# Mutating a minibinder against a Dermabacter tail terminator

The target was a tail terminator from Dermabacter, possibly a single domain of it: MAEALIFPDPLELIIAEIVSDSEFADASISVDPRPDDFKGLYVHVRDAGGPGDWQHAFEDTRVSVEVSHPDSVEASRTIRRIDQIVRSFHTGEGLWLDTVTRPYYSPDPDMRVPAYMMTHTIRVRGIEVAAG

The starting binder had 75 residues: QLILRNKSTGHVKSGIFELNGKVVTLEEIKKDNPDLSRREVFRKFLRERMDLIIEAVEKGDYENLQDSDNHLKLV

The predicted pose of the binder on its target:
């Protein structure tokens, strides 16, 4: 009988951590980029690559978080709050390992919306399942 | 050994997951659990989806897992 390892998606785990904070319970957060005509605070969580499998028990992924808001002060404050949440991520499913890039100003010049970006390494643990 | 990477994050926004004729939706979880917060509904969605994936792996139904944006990798 073969065993299988199922790795949860680190993007979904990070989104779950962010929306568990009461400040972000109703936030606009997605794996999709900000829509062109969106008017408020937007959080974009995406896969930024990384080393992949580590000894078949873990998967390490670089996860990027972009916070955009027409008010650059609010974008900056918000990404610093999300940075704290992500760096505290530790569950049975996975954990934060390190910061690849600390929050920095990275606006989209075509969209003319202030934005801040950061990238972290997230380790996810595989779930062992007896495969049929 | 099989390795499955669940890459259904594209469905996080839609809130709909279907596997082997079974459907899990954020809307139905919220409807059935009106006292749950957004985060509790989202976590329940992730758990119910994972349960369907685990069931499929235990039954050996790997073909449908590829159609759900999952990657299978032999080890």
């Amino acid at each position: 009988m073969a065993e299988a390892l199922i790795f949860p998606d680190p993007l979904e785990l990070i989104i779950a951590e962010i929306v568990s904070d009461s400040e972000f319970a109703d936030a606009s957060i997605s794996v999709d980029p900000r829509p062109d005509d969106f008017k408020g605070l937007y959080v974009h969580v995406r896969d930024a690559g990384g080393p992949g499998d580590w000894q078949h028990a873990f998967e390490d992924t670089r996860v990027s978080v972009e916070v955009s808001h027409p008010d650059s002060v609010e974008a900056s404050r918000t990404i610093r709050r999300i940075d704290q949440i992500v760096r505290s991520f530790h569950t049975g499913e996975g954990l934060w390992l390190d910061t690849v890039t600390r929050p920095y100003y990275s606006p989209d010049p075509d969209m003319r919306v202030p934005a801040y970006m950061m990238t972290h390494t997230i380790r996810v643990r595989g779930i062992e399942v007896a495969a049929g | 050994q099989l390795i499955l990477r669940n890459k259904s994050t594209g469905h996080v926004k839609s809130g709909i997951f279907e596997l082997n004729g079974k459907v899990v939706t954020l809307e139905e979880i919220k409807k059935d659990n009106p006292d749950l917060s957004r985060r509790e509904v989202f976590r329940k969605f992730l758990r119910e989806r994972m349960d369907l994936i685990i069931e499929a792996v235990e039954k050996g139904d790997y073909e449908n897992l590829q159609d759900s944006d999952n990657h299978l990798k032999l080890v």

The site combined an edge strand (target Glu3 to Phe7), a helix (target Glu12 to Ser20) and the C-terminal stretch from target Ile127 to Gly132. In the starting model, the binder's first strand paired with the edge strand, while its second helix ran across the other two regions.

All structures and binding effects here were computed predictions, not measurements. Each design was made from, and compared with, the best one so far, called the reference.

## Design 1: I53Y

Our calculations indicated that I53Y strongly disfavored complex formation. Ile53, in the binder's second helix, had rested against target Ile6, and with tyrosine the binder could not be placed reliably. The ring was probably too bulky for that space.

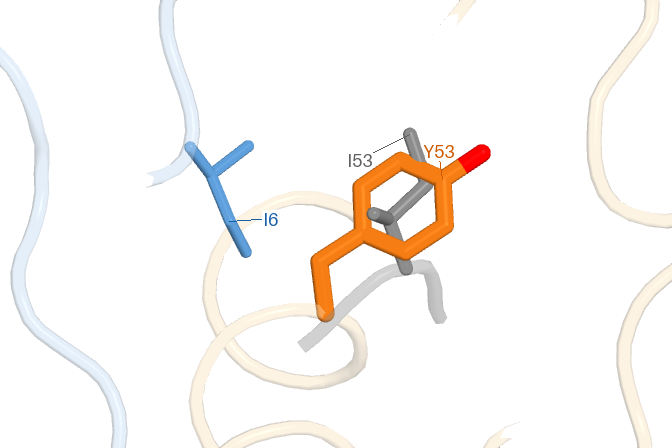
I53Y overlaid on the reference pose beside target Ile6, with the old side chain gray, the new one orange and target residues blue. Here and below, any dashes link polar atoms that lie close in one sampled model; only those that persist from model to model count as bonds in the text.

## Design 2: F42I

What F42I produced was much weaker predicted binding. Binder Phe42 had covered Ile15 and Ala16 on the target helix, and the mutant gave no trustworthy complex. A shorter, branched side chain may have been unable to replace the ring's broad face.

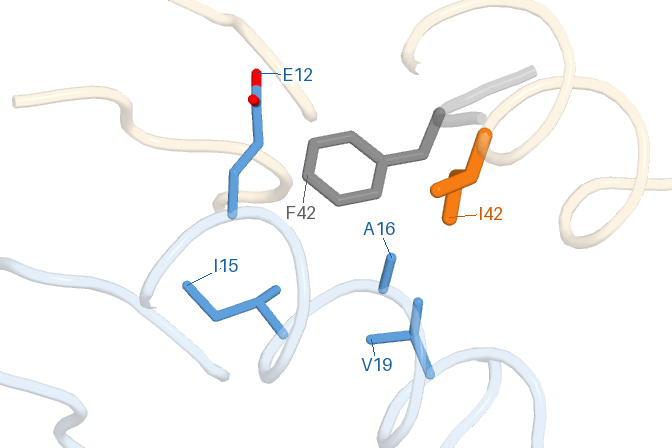
F42I with target Glu12, Ile15, Ala16 and Val19.

## Design 3: L2K

Provided L2K was present, the binder's modelled hold tightened, and this design became the reference. Binder Leu2 had touched target Ala4 and made backbone hydrogen bonds with target Glu3 and Leu5, whereas lysine only grazed the latter two. Farther off, binder Lys13 traded a salt bridge with target Asp32 for contacts with target Ala27 and Ile29. A positive charge may suit this acidic target, but the local contacts did not explain the gain.

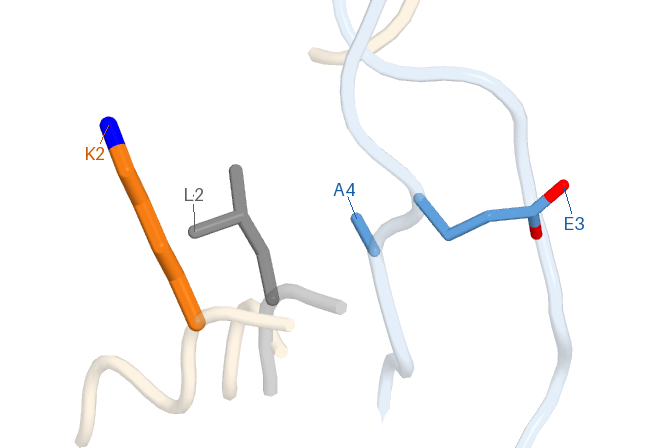
L2K with target Glu3 and Ala4.

## Design 4: F42Y and I53V

When F42Y and I53V were introduced, the predicted complex was tighter, and both were carried forward. Binder Tyr42 kept the phenylalanine's contacts with target Ala16 and Val19 but not Ser20. Binder Val53 settled against target Ile6, which isoleucine had only brushed in the reference. Keeping a ring at 42 and trimming 53 both fitted the earlier results, though neither could be credited alone.

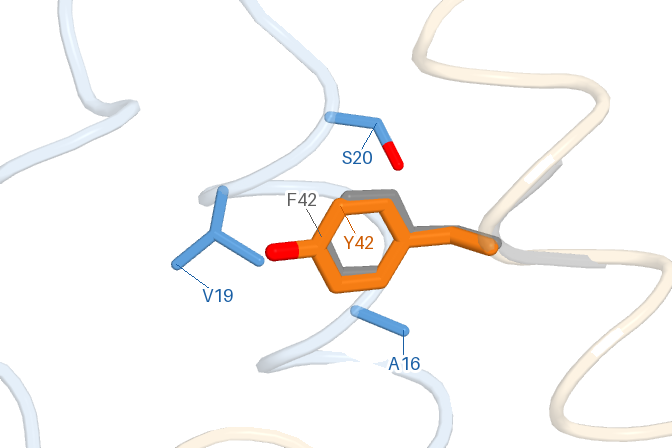
F42Y with target Ala16, Val19 and Ser20.

## Design 5: K2M

In the reference, K2M seemed highly unfavorable to predicted binding. Binder Lys2 had by now recovered the backbone bonds to target Glu3 and Leu5 and the contact with Ala4, but methionine left the binding mode uncertain. Losing the charge may have mattered, although uncharged leucine had supported a complex at the start.

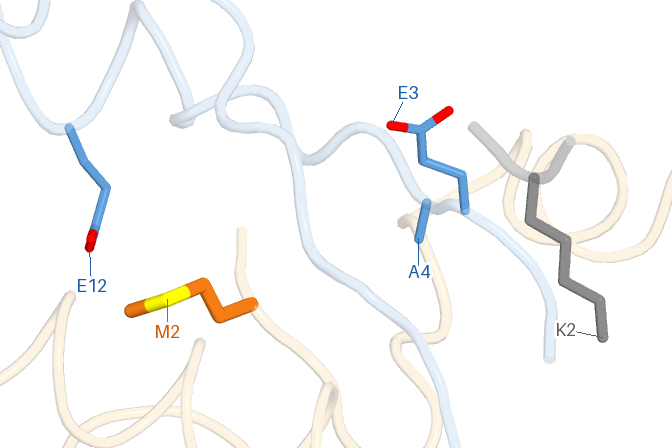
K2M overlaid on the reference pose, with target Glu3, Ala4 and Glu12.

## Design 6: R5H

The computed verdict on R5H was a large loss. Arg5, on the binder's strand, had formed salt bridges with target Asp53 and Glu59. Histidine made no lasting contact, and the binder moved on the target. Being shorter and mostly uncharged, it presumably could not engage those carboxylates.

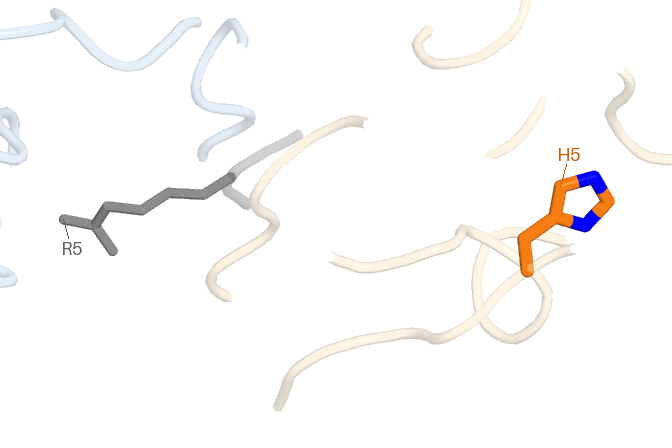
R5H with the old binder overlaid on the new pose and no target residue near enough to draw.

## Design 7: R39K

Our calculations indicated that R39K was roughly neutral, so the reference stood. Binder Arg39 had formed a salt bridge with target Glu17 and leaned on Ser20, while lysine touched both only lightly. Retaining a positive charge near the glutamate may have been enough.

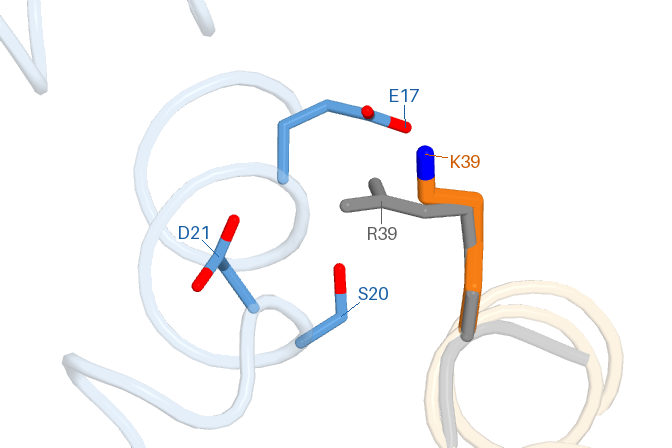
R39K with target Glu17, Ser20 and Asp21.

## Design 8: V57S

V57S produced weaker predicted binding. Binder Val57 had nestled among target Ile6, Val129 and Ala131, with a backbone bond to Gly132. Serine only skimmed these residues, and binder Glu58 also lost its backbone bond to target Gly132. A small polar side chain probably filled this hydrophobic patch poorly.

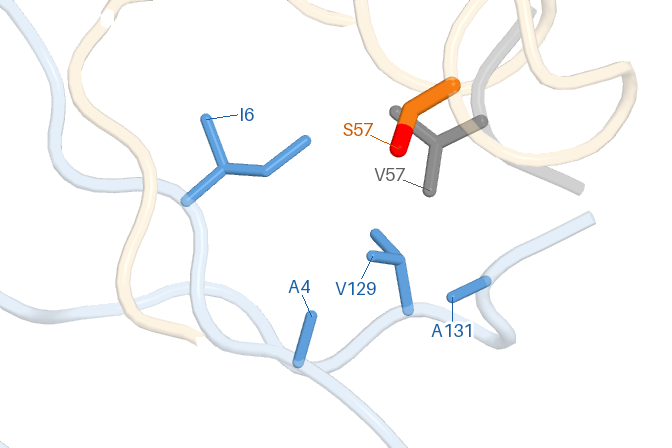
V57S with target Ala4, Ile6, Val129 and Ala131.

## Design 9: T9A and R49N

With T9A and R49N present, the modelled hold loosened sharply, and no dependable pose emerged. Binder Thr9 had touched target Val31 from a loop, and binder Arg49 had formed a salt bridge with target Glu12. Neutral asparagine could not supply that ion pair, but this design did not separate the two mutations.

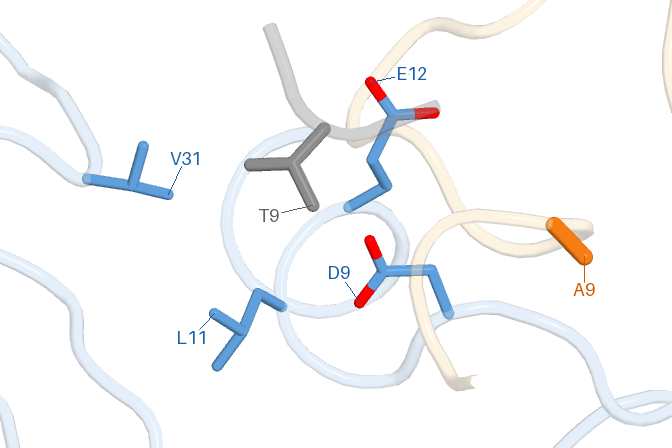
T9A overlaid on the reference pose, with target Asp9, Leu11, Glu12 and Val31.

## Design 10: T9N

When T9N was introduced, the predicted complex was about as tight as before, and the mutation was not kept. The binder's contact with target Val31 faded, while binder Ile3 and Arg5 picked up target Trp54. The threonine's contact thus appeared dispensable.

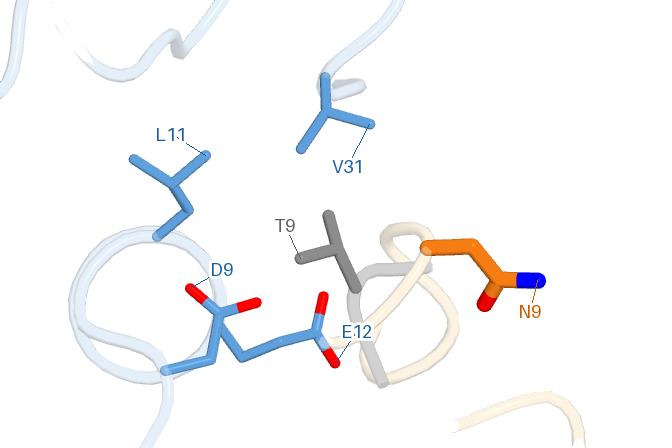
T9N with target Asp9, Leu11, Glu12 and Val31.

## Design 11: R39L

R39L appeared very unfavorable to binding in the model. Leucine replaced the binder arginine that had engaged target Glu17 and Ser20, and the complex could no longer be predicted with confidence. Since lysine had been tolerated, the missing positive charge was the likely cause.

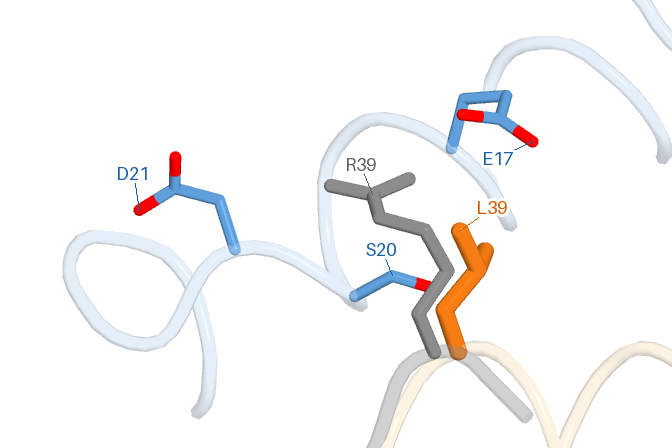
R39L overlaid on the reference pose, with target Glu17, Ser20 and Asp21.

## Design 12: Q1R

The prediction for Q1R was essentially no change, and the reference stayed. At the binder's N-terminus, glutamine and arginine alike made only glancing contact with target Glu3 and Leu5. The added charge formed no salt bridge, perhaps because the chain end was loosely held.

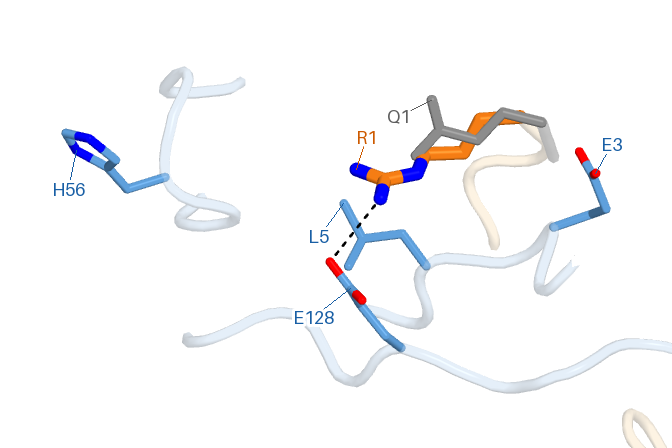
Q1R with target Glu3, Leu5, His56 and Glu128.

## Design 13: L46V and V57L

Our calculations indicated that L46V with V57L disfavored complex formation. Binder Leu46 had lain against target Ala16, which valine scarcely reached. Binder Leu57 kept target Ile6 and the backbone bond to Gly132 but lost Val129 and Ala131, and binder Val53 came away from target Ile6. Both residues remained hydrophobic, so shape was the likely problem, at either position or both.

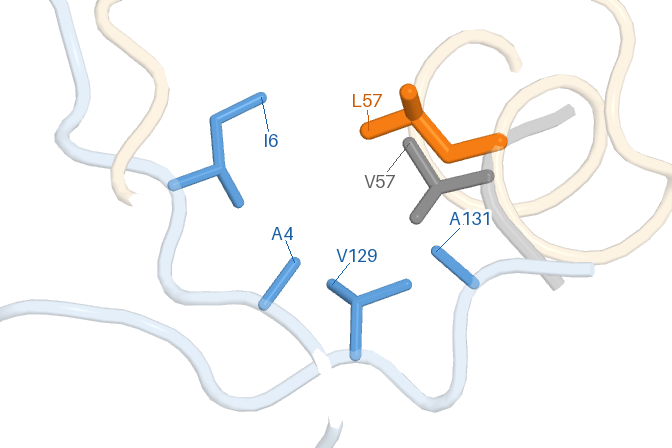
V57L with target Ala4, Ile6, Val129 and Ala131.

## Design 14: N6M

What N6M produced was tighter predicted binding, making this the new reference. Asn6, on the binder's strand, had contributed only backbone pairing with target Phe7. Methionine preserved it and added contacts with target Ile6 and Pro8, while binder Ser8 gained a hydrogen bond to target Asp9. The flexible, nonpolar side chain probably buried surface that asparagine had left uncovered.

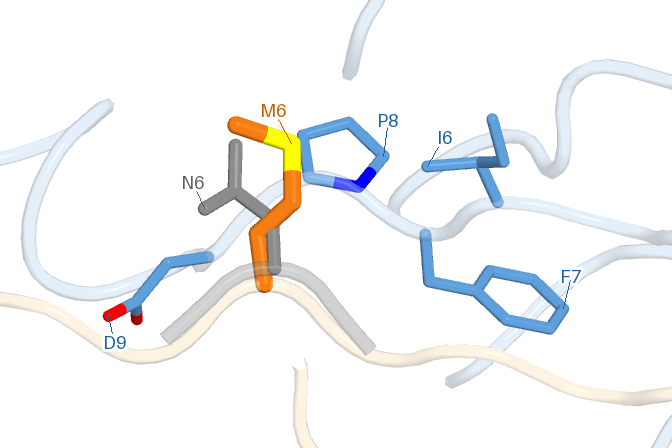
N6M with target Ile6, Phe7, Pro8 and Asp9.

## Design 15: T9A

With T9A alone, the modelled hold stayed about the same, and the mutation was set aside. Neither threonine nor alanine at this binder position contacted the target consistently. This pointed to R49N as the damaging mutation in design 9, although the reference had changed since then.

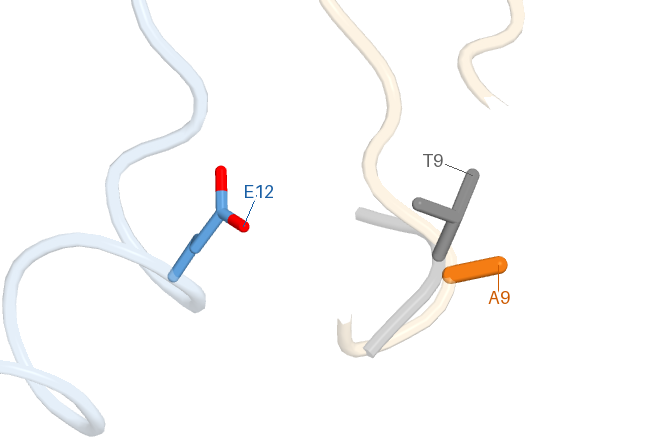
T9A with target Glu12.

## Design 16: Y42L and L46F

When Y42L and L46F were introduced, the predicted complex was far weaker. Binder Tyr42 had rested on target Val19, which leucine only brushed. Binder Phe46 met target Glu12, replacing the leucine's faint contacts with target Leu13, Ala16 and Glu93. The binder's loop also lost target Ala16, Ala27 and Ile29. Losing the ring at 42 echoed design 2, but added bulk at 46 could also have been responsible.

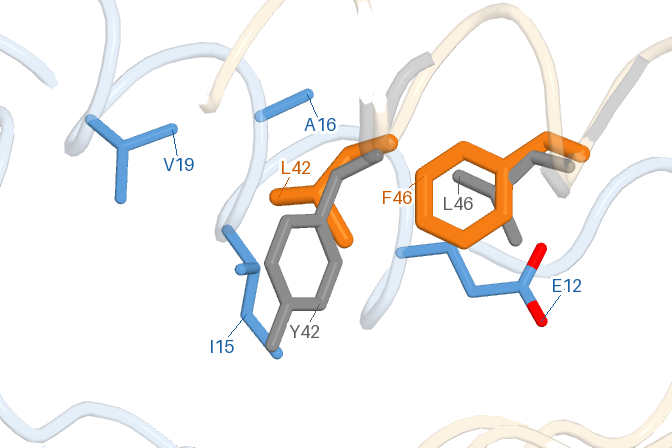
Y42L and L46F with the old binder overlaid on the new pose, near target Glu12, Ile15, Ala16 and Val19.

## Design 17: K13E

K13E seemed inconsequential for predicted binding and was not adopted. Binder Lys13 had touched target Ile15 and Ile29 and hydrogen-bonded to the backbone of Ala27, whereas glutamate just grazed target Ile29 and Ser30. Tolerance of a charge reversal suggested that those contacts contributed little.

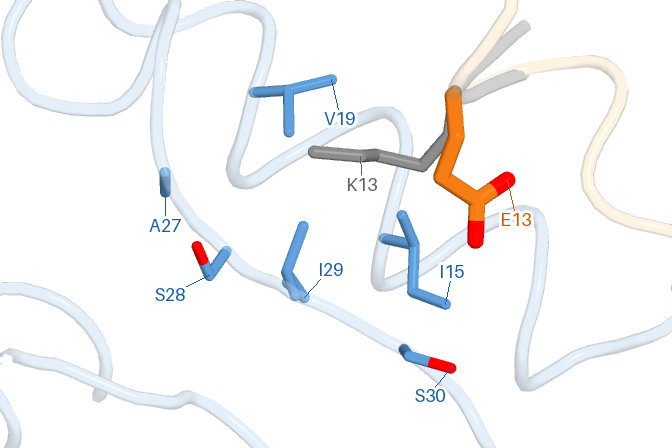
K13E with target Ile15, Val19 and Ala27 through Ser30.

## Design 18: K2P and L46F

The computed call for K2P with L46F was a large loss. Binder Pro2 kept target Ala4 and the backbone bond to Leu5 but lost the one to Glu3, as expected of a residue lacking an amide hydrogen. Binder Phe46 pressed against target Glu12 and Ala16, and binder Arg43 lost its salt bridge with target Glu17. L46F had now appeared in two much poorer designs, though never alone.

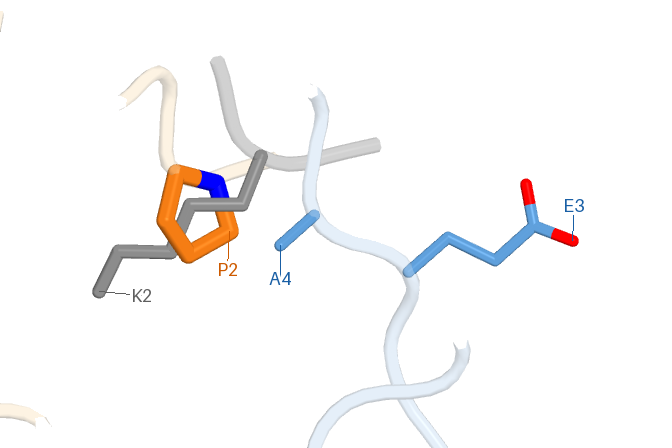
K2P with target Glu3 and Ala4.

## Design 19: R39K

Our calculations indicated that R39K was again about neutral, and arginine was retained. Binder Lys39 kept the salt bridge with target Glu17 but gave up the arginine's hydrogen bond to that residue's backbone and its contact with target Ser20. Once more, charge seemed to be what counted.

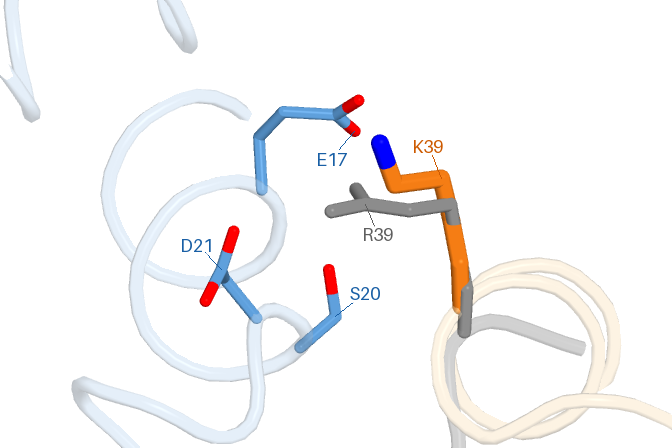
R39K with target Glu17, Ser20 and Asp21.

## The resulting binder

The best was design 14, carrying L2K, N6M, F42Y and I53V. Its interface was modelled with confidence, and it was predicted to bind far better than the starting binder.

Its sequence was: QKILRMKSTGHVKSGIFELNGKVVTLEEIKKDNPDLSRREVYRKFLRERMDLVIEAVEKGDYENLQDSDNHLKLV

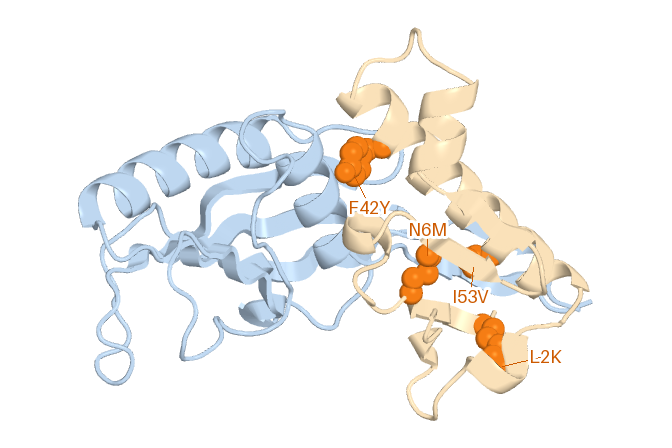
The final complex, with the target pale blue, the binder pale orange and side chains that differ from the start as orange spheres.

## What this target wanted from a binder

The predictions favored a strand paired with target Glu3 through Phe7, with lysine at binder position 2 and methionine at 6 reaching target Ile6 and Pro8. Target Ile6 lay at the heart of a hydrophobic patch extending to Ile127 and Val129, covered by binder Met50, Val53, Ile54 and Val57. Compact valines suited 53 and 57, while Met50 and Ile54 went untested.

Against the target helix, the models favored an aromatic ring at binder position 42 and, less certainly, leucine at 46. They also favored positive charges facing the target's acids: binder Arg5 at target Glu59, arginine or lysine at binder position 39 by target Glu17, and probably binder Arg49 at target Glu12. Binder positions 1, 9 and 13 tolerated the substitutions tried alone.

The predictions argued against removing those charges, and against methionine at binder position 2, isoleucine at 42, tyrosine at 53 and serine at 57. Proline at 2, leucine at 42 or 57, and valine or phenylalanine at 46 were also suspect, although each was tested only alongside another mutation.